# A nanobody against a helical face of a staphylococcal protein

A lone phenylalanine supplied the only aromatic ring in a largely helical, glutamate-rich site on the target, the Staphylococcus UPF0435 protein C273_08521. All structures and binding outcomes described here were computed, and none was measured.

Target sequence: MAKNIEDMIIDIRERLNLVNQGVLDPESFSEEDKSEIEEIHSFVSSKDNFTPSEMSAITEALGQLRK

Starting nanobody: QVQLQESGGGLVQPGGSLRLSCAASGFSYRVLNFSWVRQAPGEGREWVSDISGRDGRPFYADSVKGRFTIARDNVKNTLYLLMDSLKSDDTAVYYCARTLPLSDDPSEIIVLHWGQGTQVTVSS

Predicted complex (target, then binder):
């Protein structure tokens, strides 16, 4: 089963318990970003807890992929 | 799935040189980085160098600056660490890693995926 970008972004948001979803709109990403979104999604899926610094770093990286 | 495989380690005398390679697959060069991290016997892991995925800018720990060079070959998807003027305290297992910056400090990283490691031994 192939995961699309929108599903991965939604899953990342849920796993990071984000209260502000403006930065990670699932529709704002492109297929060029899919490979790195998959890498980030895999990491986020591999652990249960994230520090505030980790959450900020992940959000920043995804924000930089959008454009 | 990202795969990382290091090679090029070995035994070398002080003052010598080695080139480490990390064959990488399953990735792209957008915002994620590659790093070298080493672990000496009986010690924790020590950050050595980053190379930015976005712009290819390298960063080095003070202990290796001027002696080591990180490089990447985007056609072969290979990361290198060129190590010159080796000292005995450079003896360690060297890992390549797929990473994400944790902060503006280049030594603060999140490791997304580790390689298997390659042993470098510097002794006379």
């Amino acid at each position: 089963m192939a995961k699309n970008i929108e599903d991965m972004i939604i899953d990342i948001r849920e796993r990071l318990n984000l209260v502000n979803q403006g930065v990670l709109d699932p529709e704002s990403f492109s297929e060029e970003d899919k490979s790195e979104i998959e890498e980030i999604h895999s990491f986020v899926s591999s652990k249960d807890n994230f520090t505030p610094s980790e959450m900020s770093a992940i959000t920043e990286a995804l924000g930089q992929l959008r454009k | 799935q990202v795969q990382l495989q290091e090679s090029g380690g070995g035994l070398v005398q002080p003052g010598g040189s080695l080139r480490l390679s990390c064959a990488a697959s399953g990735f792209s060069y957008r915002v994620l980085n590659f790093s070298w991290v080493r672990q000496a016997p009986g010690e924790g892991r020590e950050w050595v160098s980053d190379i930015s995925g976005r712009d290819g800018r390298p960063f080095y720990a003070d202990s290796v600056k001027g002696r080591f060079t990180i490089a990447r070959d985007n056609v072969k998807n290979t990361l290198y660490l060129l190590m010159d003027s080796l000292k005995s305290d450079d003896t360690a297992v060297y890992y390549c890693a797929r990473t994400l910056p944790l902060s503006d400090d280049p030594s603060e990283i999140i490791v997304l995926h580790w390689g298997q490691g390659t042993q470098v031994t510097v002794s006379s």

Each candidate was made from and compared with the best design so far, called the reference. Numbering runs sequentially along each chain, without an antibody scheme, and residues belong to the binder unless assigned to the target.

## CDR1 and CDR3 across the helices

The first candidate carried F27N/L32Y in CDR1. Phe27 had grazed target Ser35 and Glu39, while Leu32 lay against target Glu36, Glu39 and Ile40, its backbone hydrogen-bonded to Glu36. With this pair, the predicted hold on the target loosened greatly. No reliable pose emerged. Tyrosine may have crowded the helix, though asparagine could share the blame.

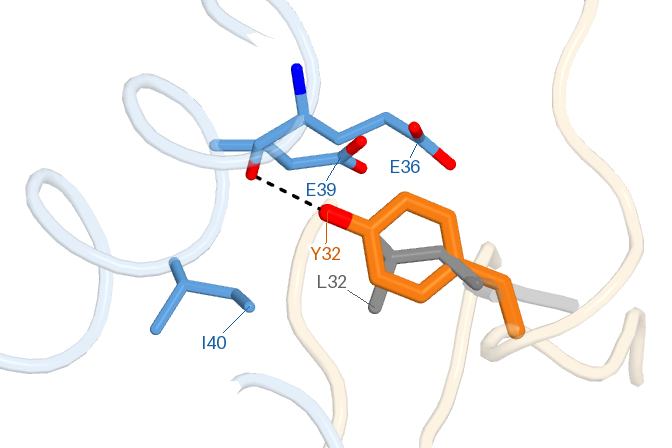
L32Y beside target Glu36, Glu39 and Ile40, with the old side chain gray, the new one orange and target residues blue. Each close-up shows one of several predicted models, with close polar atoms joined by dashes; some don't hold up in repeat predictions, and the text doesn't count them.

Y29L/P101R changed two peripheral residues, Tyr29 brushing target Glu36 and Pro101 of CDR3 brushing target Ala57. In predicted binding, it was about on par with the reference, which stayed. Both replacements remained marginal, probably explaining the tolerance, and Leu112 gained contact with target Ile40.

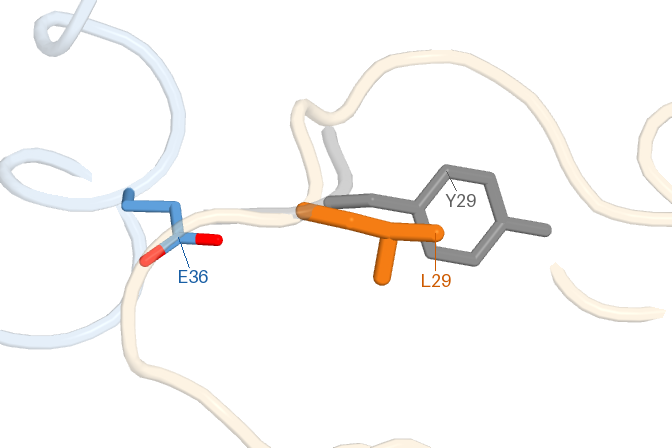
Y29L near target Glu36.

V31T/I110Y altered both loops. Val31 had nestled against target Ala61, Gln64 and Leu65, with a backbone bond to Glu36, and Ile110 had met target Phe43 and Glu54. The pair was expected to render the binder less potent at binding. Its placement was uncertain, but either new hydroxyl may have been costly to bury.

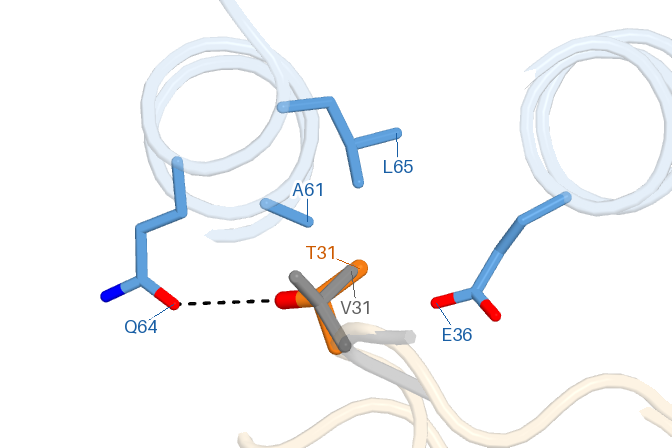
V31T among target Glu36, Ala61, Gln64 and Leu65.

R30D/L32P replaced the helix-facing Leu32 along with Arg30, which had formed a salt bridge to target Asp33, a backbone bond to Glu36, and contacts with Glu36 and Leu65. The computed hold loosened sharply, leaving no dependable pose. Aspartate plausibly repelled this acidic patch, and proline lacks the backbone NH that could bond to a glutamate.

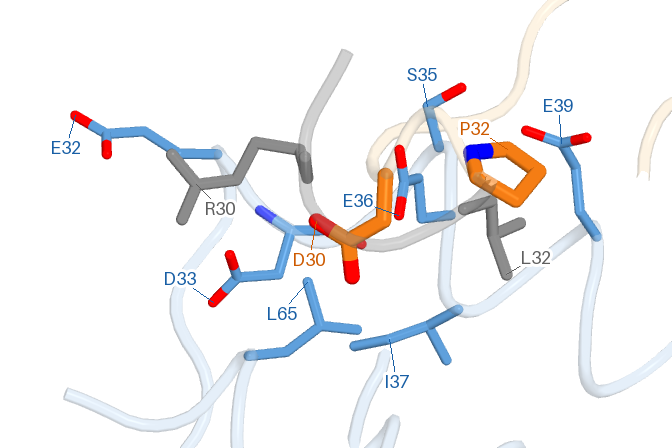
R30D/L32P laid onto the reference pose, near target Asp33, Glu36 and Leu65.

In S28F/L100G, the outgoing Ser28 had skimmed target Ser35 and Glu36, and Leu100 had rested on target Ala61. Predicted binding was far inferior to the reference, and the complex could not be placed reliably. Glycine may have removed useful nonpolar surface, or phenylalanine may have been too bulky.

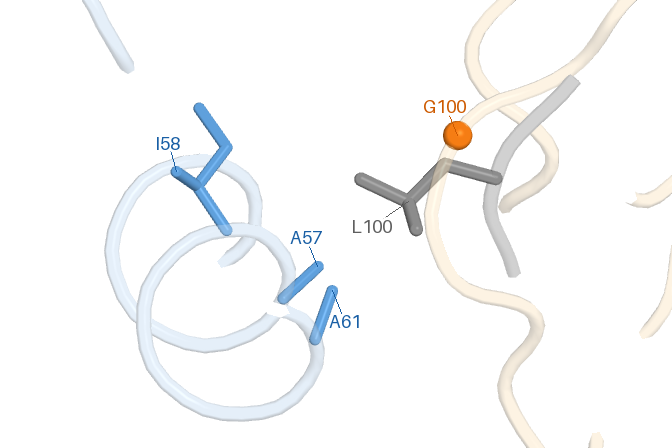
L100G laid onto the reference pose, facing target Ala57, Ile58 and Ala61.

## The nonpolar patch and its neighbors

L112E changed only a CDR3 leucine that had leaned on target Phe43. It rendered the binder far less potent in modelled binding, with no trustworthy pose. The likely cause was the exchange of a nonpolar contact for a carboxylate beside an aromatic ring, on an already acidic surface.

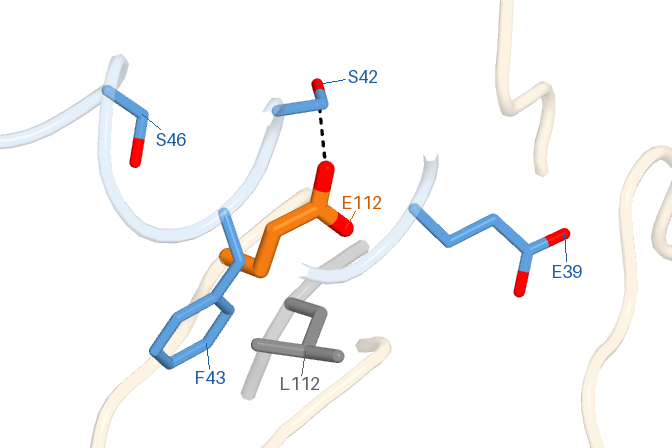
L112E beside target Glu39, Ser42, Phe43 and Ser46.

R30Y/L32K exchanged the arginine paired with target Asp33 and the leucine touching target Ile40. The predicted hold slackened greatly, and no convincing pose remained. Although lysine might seem suited to an acidic target, burying its charge could have been costly, as could losing the salt bridge.

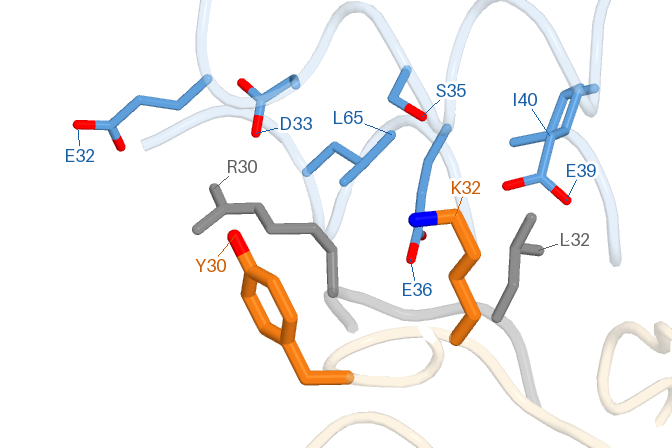
R30Y/L32K laid onto the reference pose, near target Asp33, Glu36 and Ile40.

L102F/L112E replaced Leu102, which lay on target Ser53 and Glu54, and again the leucine against target Phe43. Computed binding was far inferior to the reference, without a reliable structure. Because L112E alone had done similar harm, the effect of Phe102 could not be read.

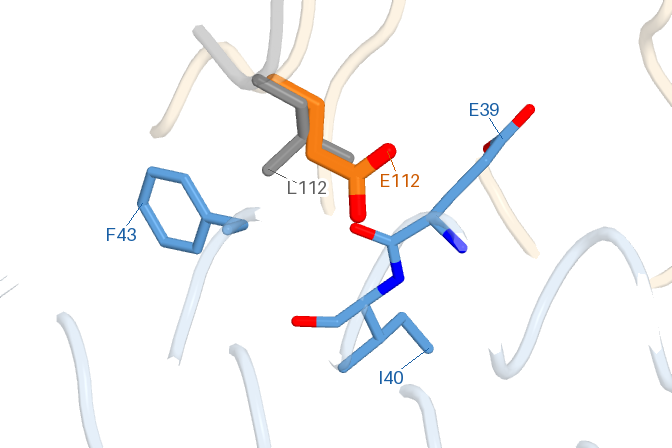
L112E with target Glu39, Ile40 and Phe43.

L100I moved the branch point of the side chain on target Ala61. The binder was expected to be about equally potent, and the substitution was not kept. Ile100 reached both target Ala57 and Ala61, and new contacts elsewhere included a salt bridge from Arg30 to target Glu32. Either aliphatic shape apparently sufficed.

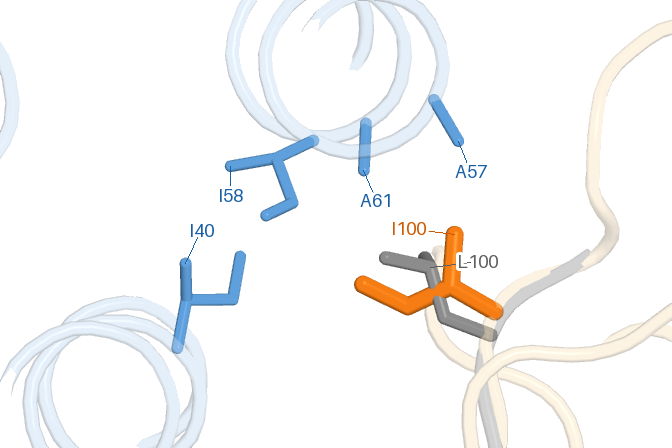
L100I among target Ile40, Ala57, Ile58 and Ala61.

## CDR1 along the acidic helix

F27Y added a hydroxyl to the ring that had grazed target Ser35 and Glu39. The predicted hold tightened, and this candidate became the reference. Tyr27 settled against target Glu39, while framework Val2 lost its contact there. A more polar ring may have suited this charged edge.

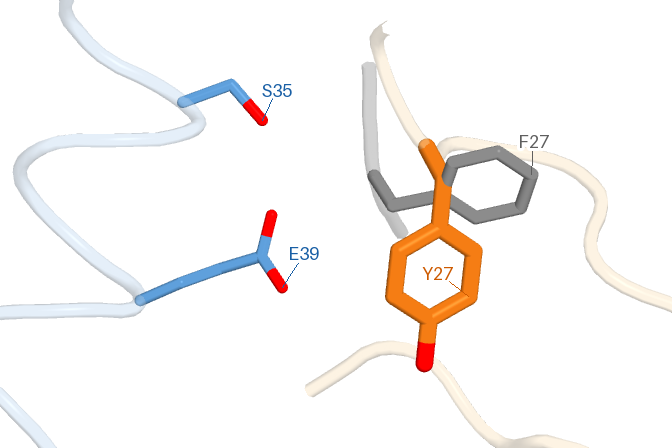
F27Y beside target Ser35 and Glu39.

R30F/L32H replaced Arg30, now bridged to target Glu32 and Asp33, and Leu32, still against target Glu36, Glu39 and Ile40. In modelled binding it was inferior to the reference. His32 hydrogen-bonded to target Glu36 and the Ala61 backbone but left Glu39 and Ile40, and Phe30 scarcely reached the target. The new bonds presumably could not repay the lost salt bridges and packing.

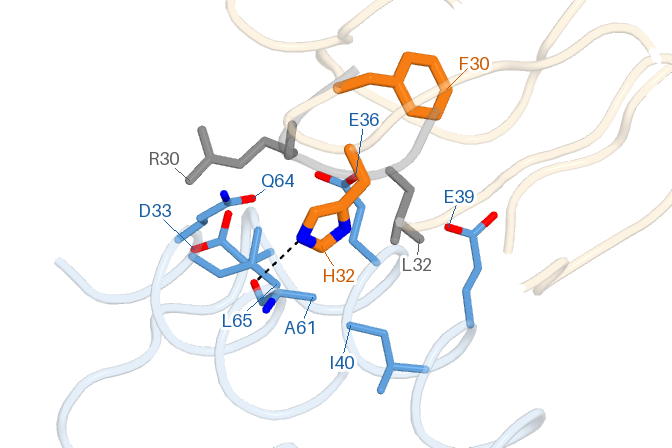
R30F/L32H amid target Asp33, Glu36, Ile40, Ala61 and Leu65.

Y29N shortened a side chain only lightly touching target Glu36. The computed hold was essentially unchanged, so the reference stood. Asn29 remained peripheral, while Val2 replaced Tyr27 against target Glu39. As with leucine earlier, side-chain identity seemed to matter little here.

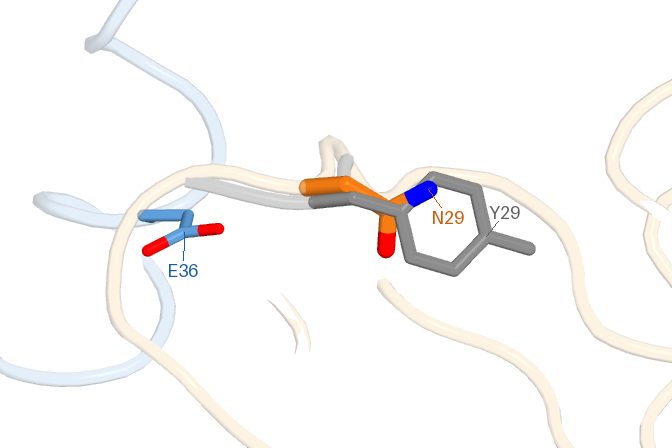
Y29N near target Glu36.

## Charged and nonpolar contacts across the loops

R98V/I110L changed two CDR3 residues. Arg98 had formed salt bridges with target Glu36 and Glu39, and Ile110 had touched target Phe43 and Glu54. The predicted hold tightened, and both substitutions were carried forward. Val98 made no steady contact, whereas Leu110 kept the old partners and added target Ile58. That reach may have outweighed the lost salt bridges, although neither substitution was tested alone. CDR1 contacts also shifted, with Tyr27 trading target Glu39 for Ser35.

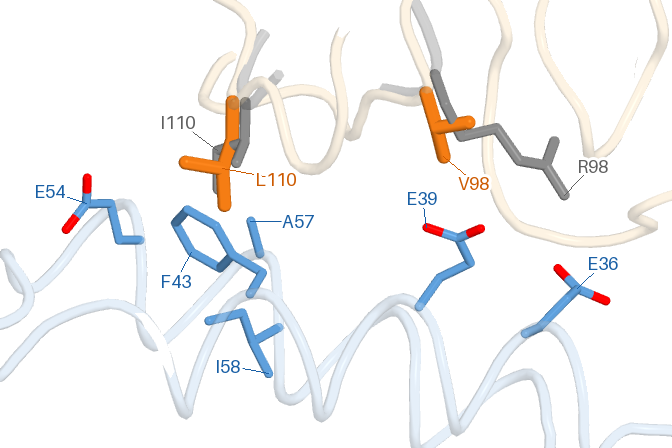
R98V/I110L with target Glu36, Glu39, Phe43, Glu54 and Ile58.

L32V trimmed the leucine spanning target Glu36, Glu39 and Ile40. Predicted binding was roughly on par with the reference, and leucine was retained. Val32 touched only target Glu36 and preserved the backbone bond, while Leu100 gained target Ile58. A smaller aliphatic residue therefore seemed adequate.

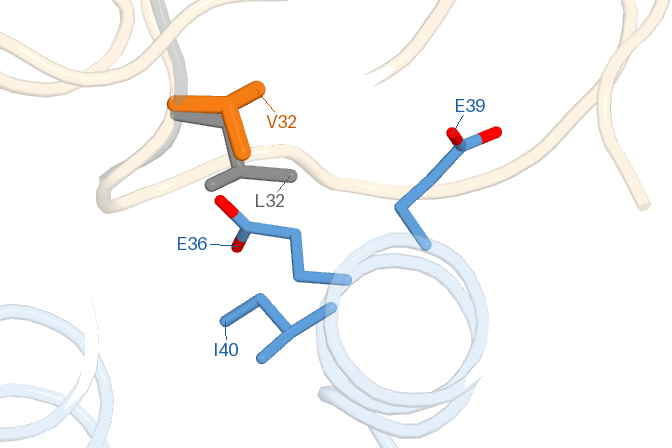
L32V beside target Glu36, Glu39 and Ile40.

R54E/L110F replaced Arg54 of CDR2, hydrogen-bonded to target Gln64, and the leucine on target Phe43, Glu54 and Ile58. It was computed to render the binder far less potent at binding. Glu54 in the binder found no steady partner. Phe110 added target Ala57, but Leu102 lost target Glu54. Charge repulsion or crowding by the ring could have been responsible, and the contacts did not settle which.

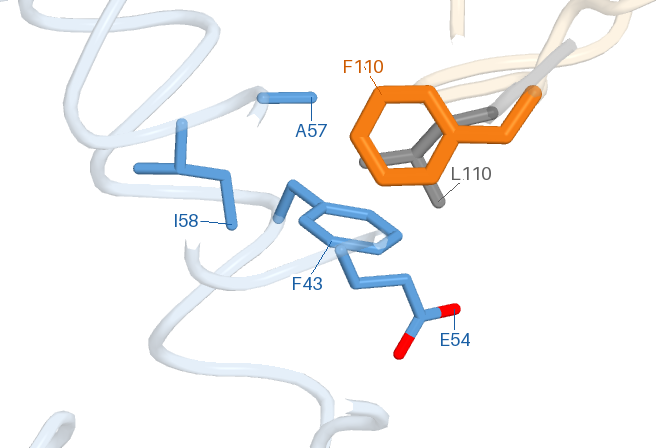
L110F among target Phe43, Glu54, Ala57 and Ile58.

R54I/V98R exchanged the arginine bonded to target Gln64 and the valine that lacked a steady partner. The modelled hold tightened, making this the reference. Ile54 lay against target Gln64, Arg98 restored its salt bridges to target Glu36 and Glu39, and Ser28 gained hydrogen bonds. Renewed charge pairing plausibly helped, though its share could not be separated from that of Ile54.

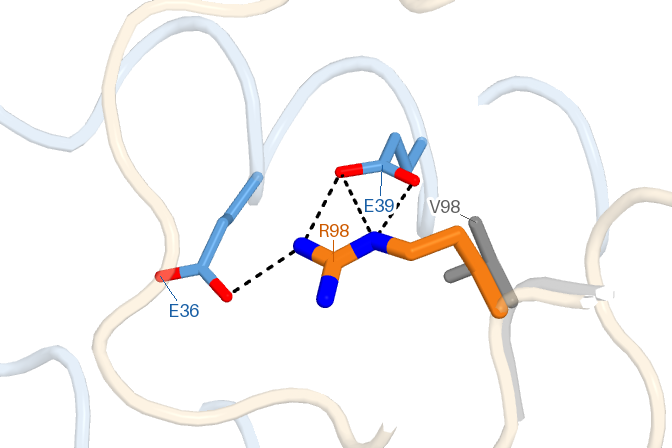
V98R facing target Glu36 and Glu39.

S28G removed the side chain of a serine that hydrogen-bonded to target Asp33 and, through its backbone, to Ser35. Predicted binding was inferior to the reference, so serine stayed. Gly28 kept only the backbone bond, Tyr27 lost target Ser35, and Leu32 lost target Ile40. Losing the hydroxyl and adding flexibility probably unsettled CDR1.

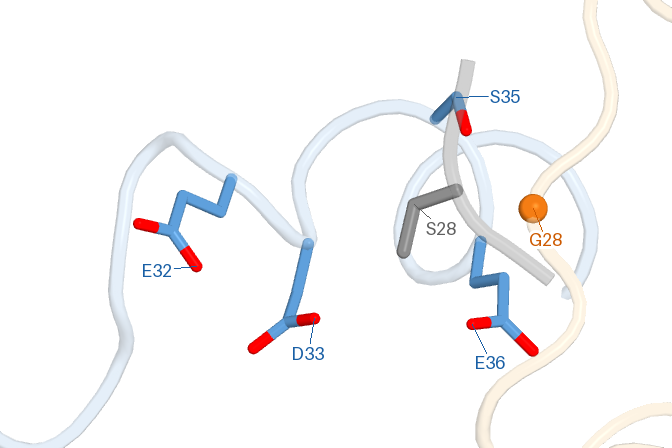
S28G near target Glu32, Asp33, Ser35 and Glu36.

## The whole interface

The best design carried F27Y/R54I/I110L. Its interface was modelled with confidence, and its predicted binding ranked far above the start.

Final sequence: QVQLQESGGGLVQPGGSLRLSCAASGYSYRVLNFSWVRQAPGEGREWVSDISGIDGRPFYADSVKGRFTIARDNVKNTLYLLMDSLKSDDTAVYYCARTLPLSDDPSEILVLHWGQGTQVTVSS

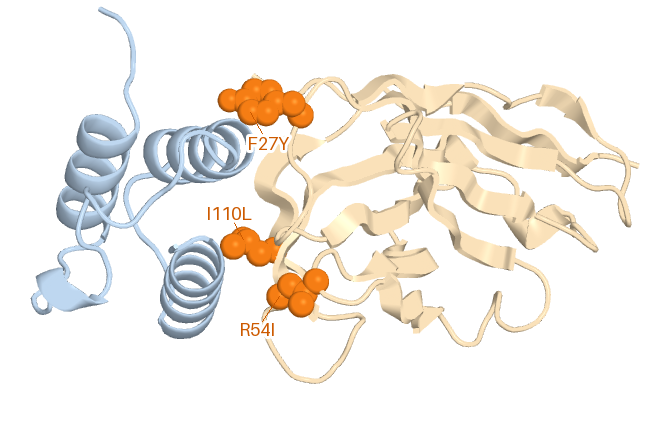
The final complex, with the target pale blue, the binder pale orange and side chains differing from the start as orange spheres.

Along the target's acidic stretch, the predictions favored Tyr27 at the edge, Ser28 and Arg30 bonding to target Asp33, and the backbone of binder residues 30 to 32 holding target Glu36. Arg98 paired with target Glu36 and Glu39, although one improved design did without it. Elsewhere they favored aliphatic side chains: Val31 and leucine or isoleucine at 100 near target Ala61, leucine or valine at 32, Ile54 on target Gln64, and Leu110 and Leu112 around target Phe43. Binder positions 29 and 101 appeared tolerant.

The predictions argued most directly against glutamate at 112 and glycine at 28. On the weaker evidence of paired substitutions, they also disfavored replacing Arg30, an acid at 54, threonine at 31, glycine at 100, aromatic rings at 32 or 110, and lysine or proline at 32.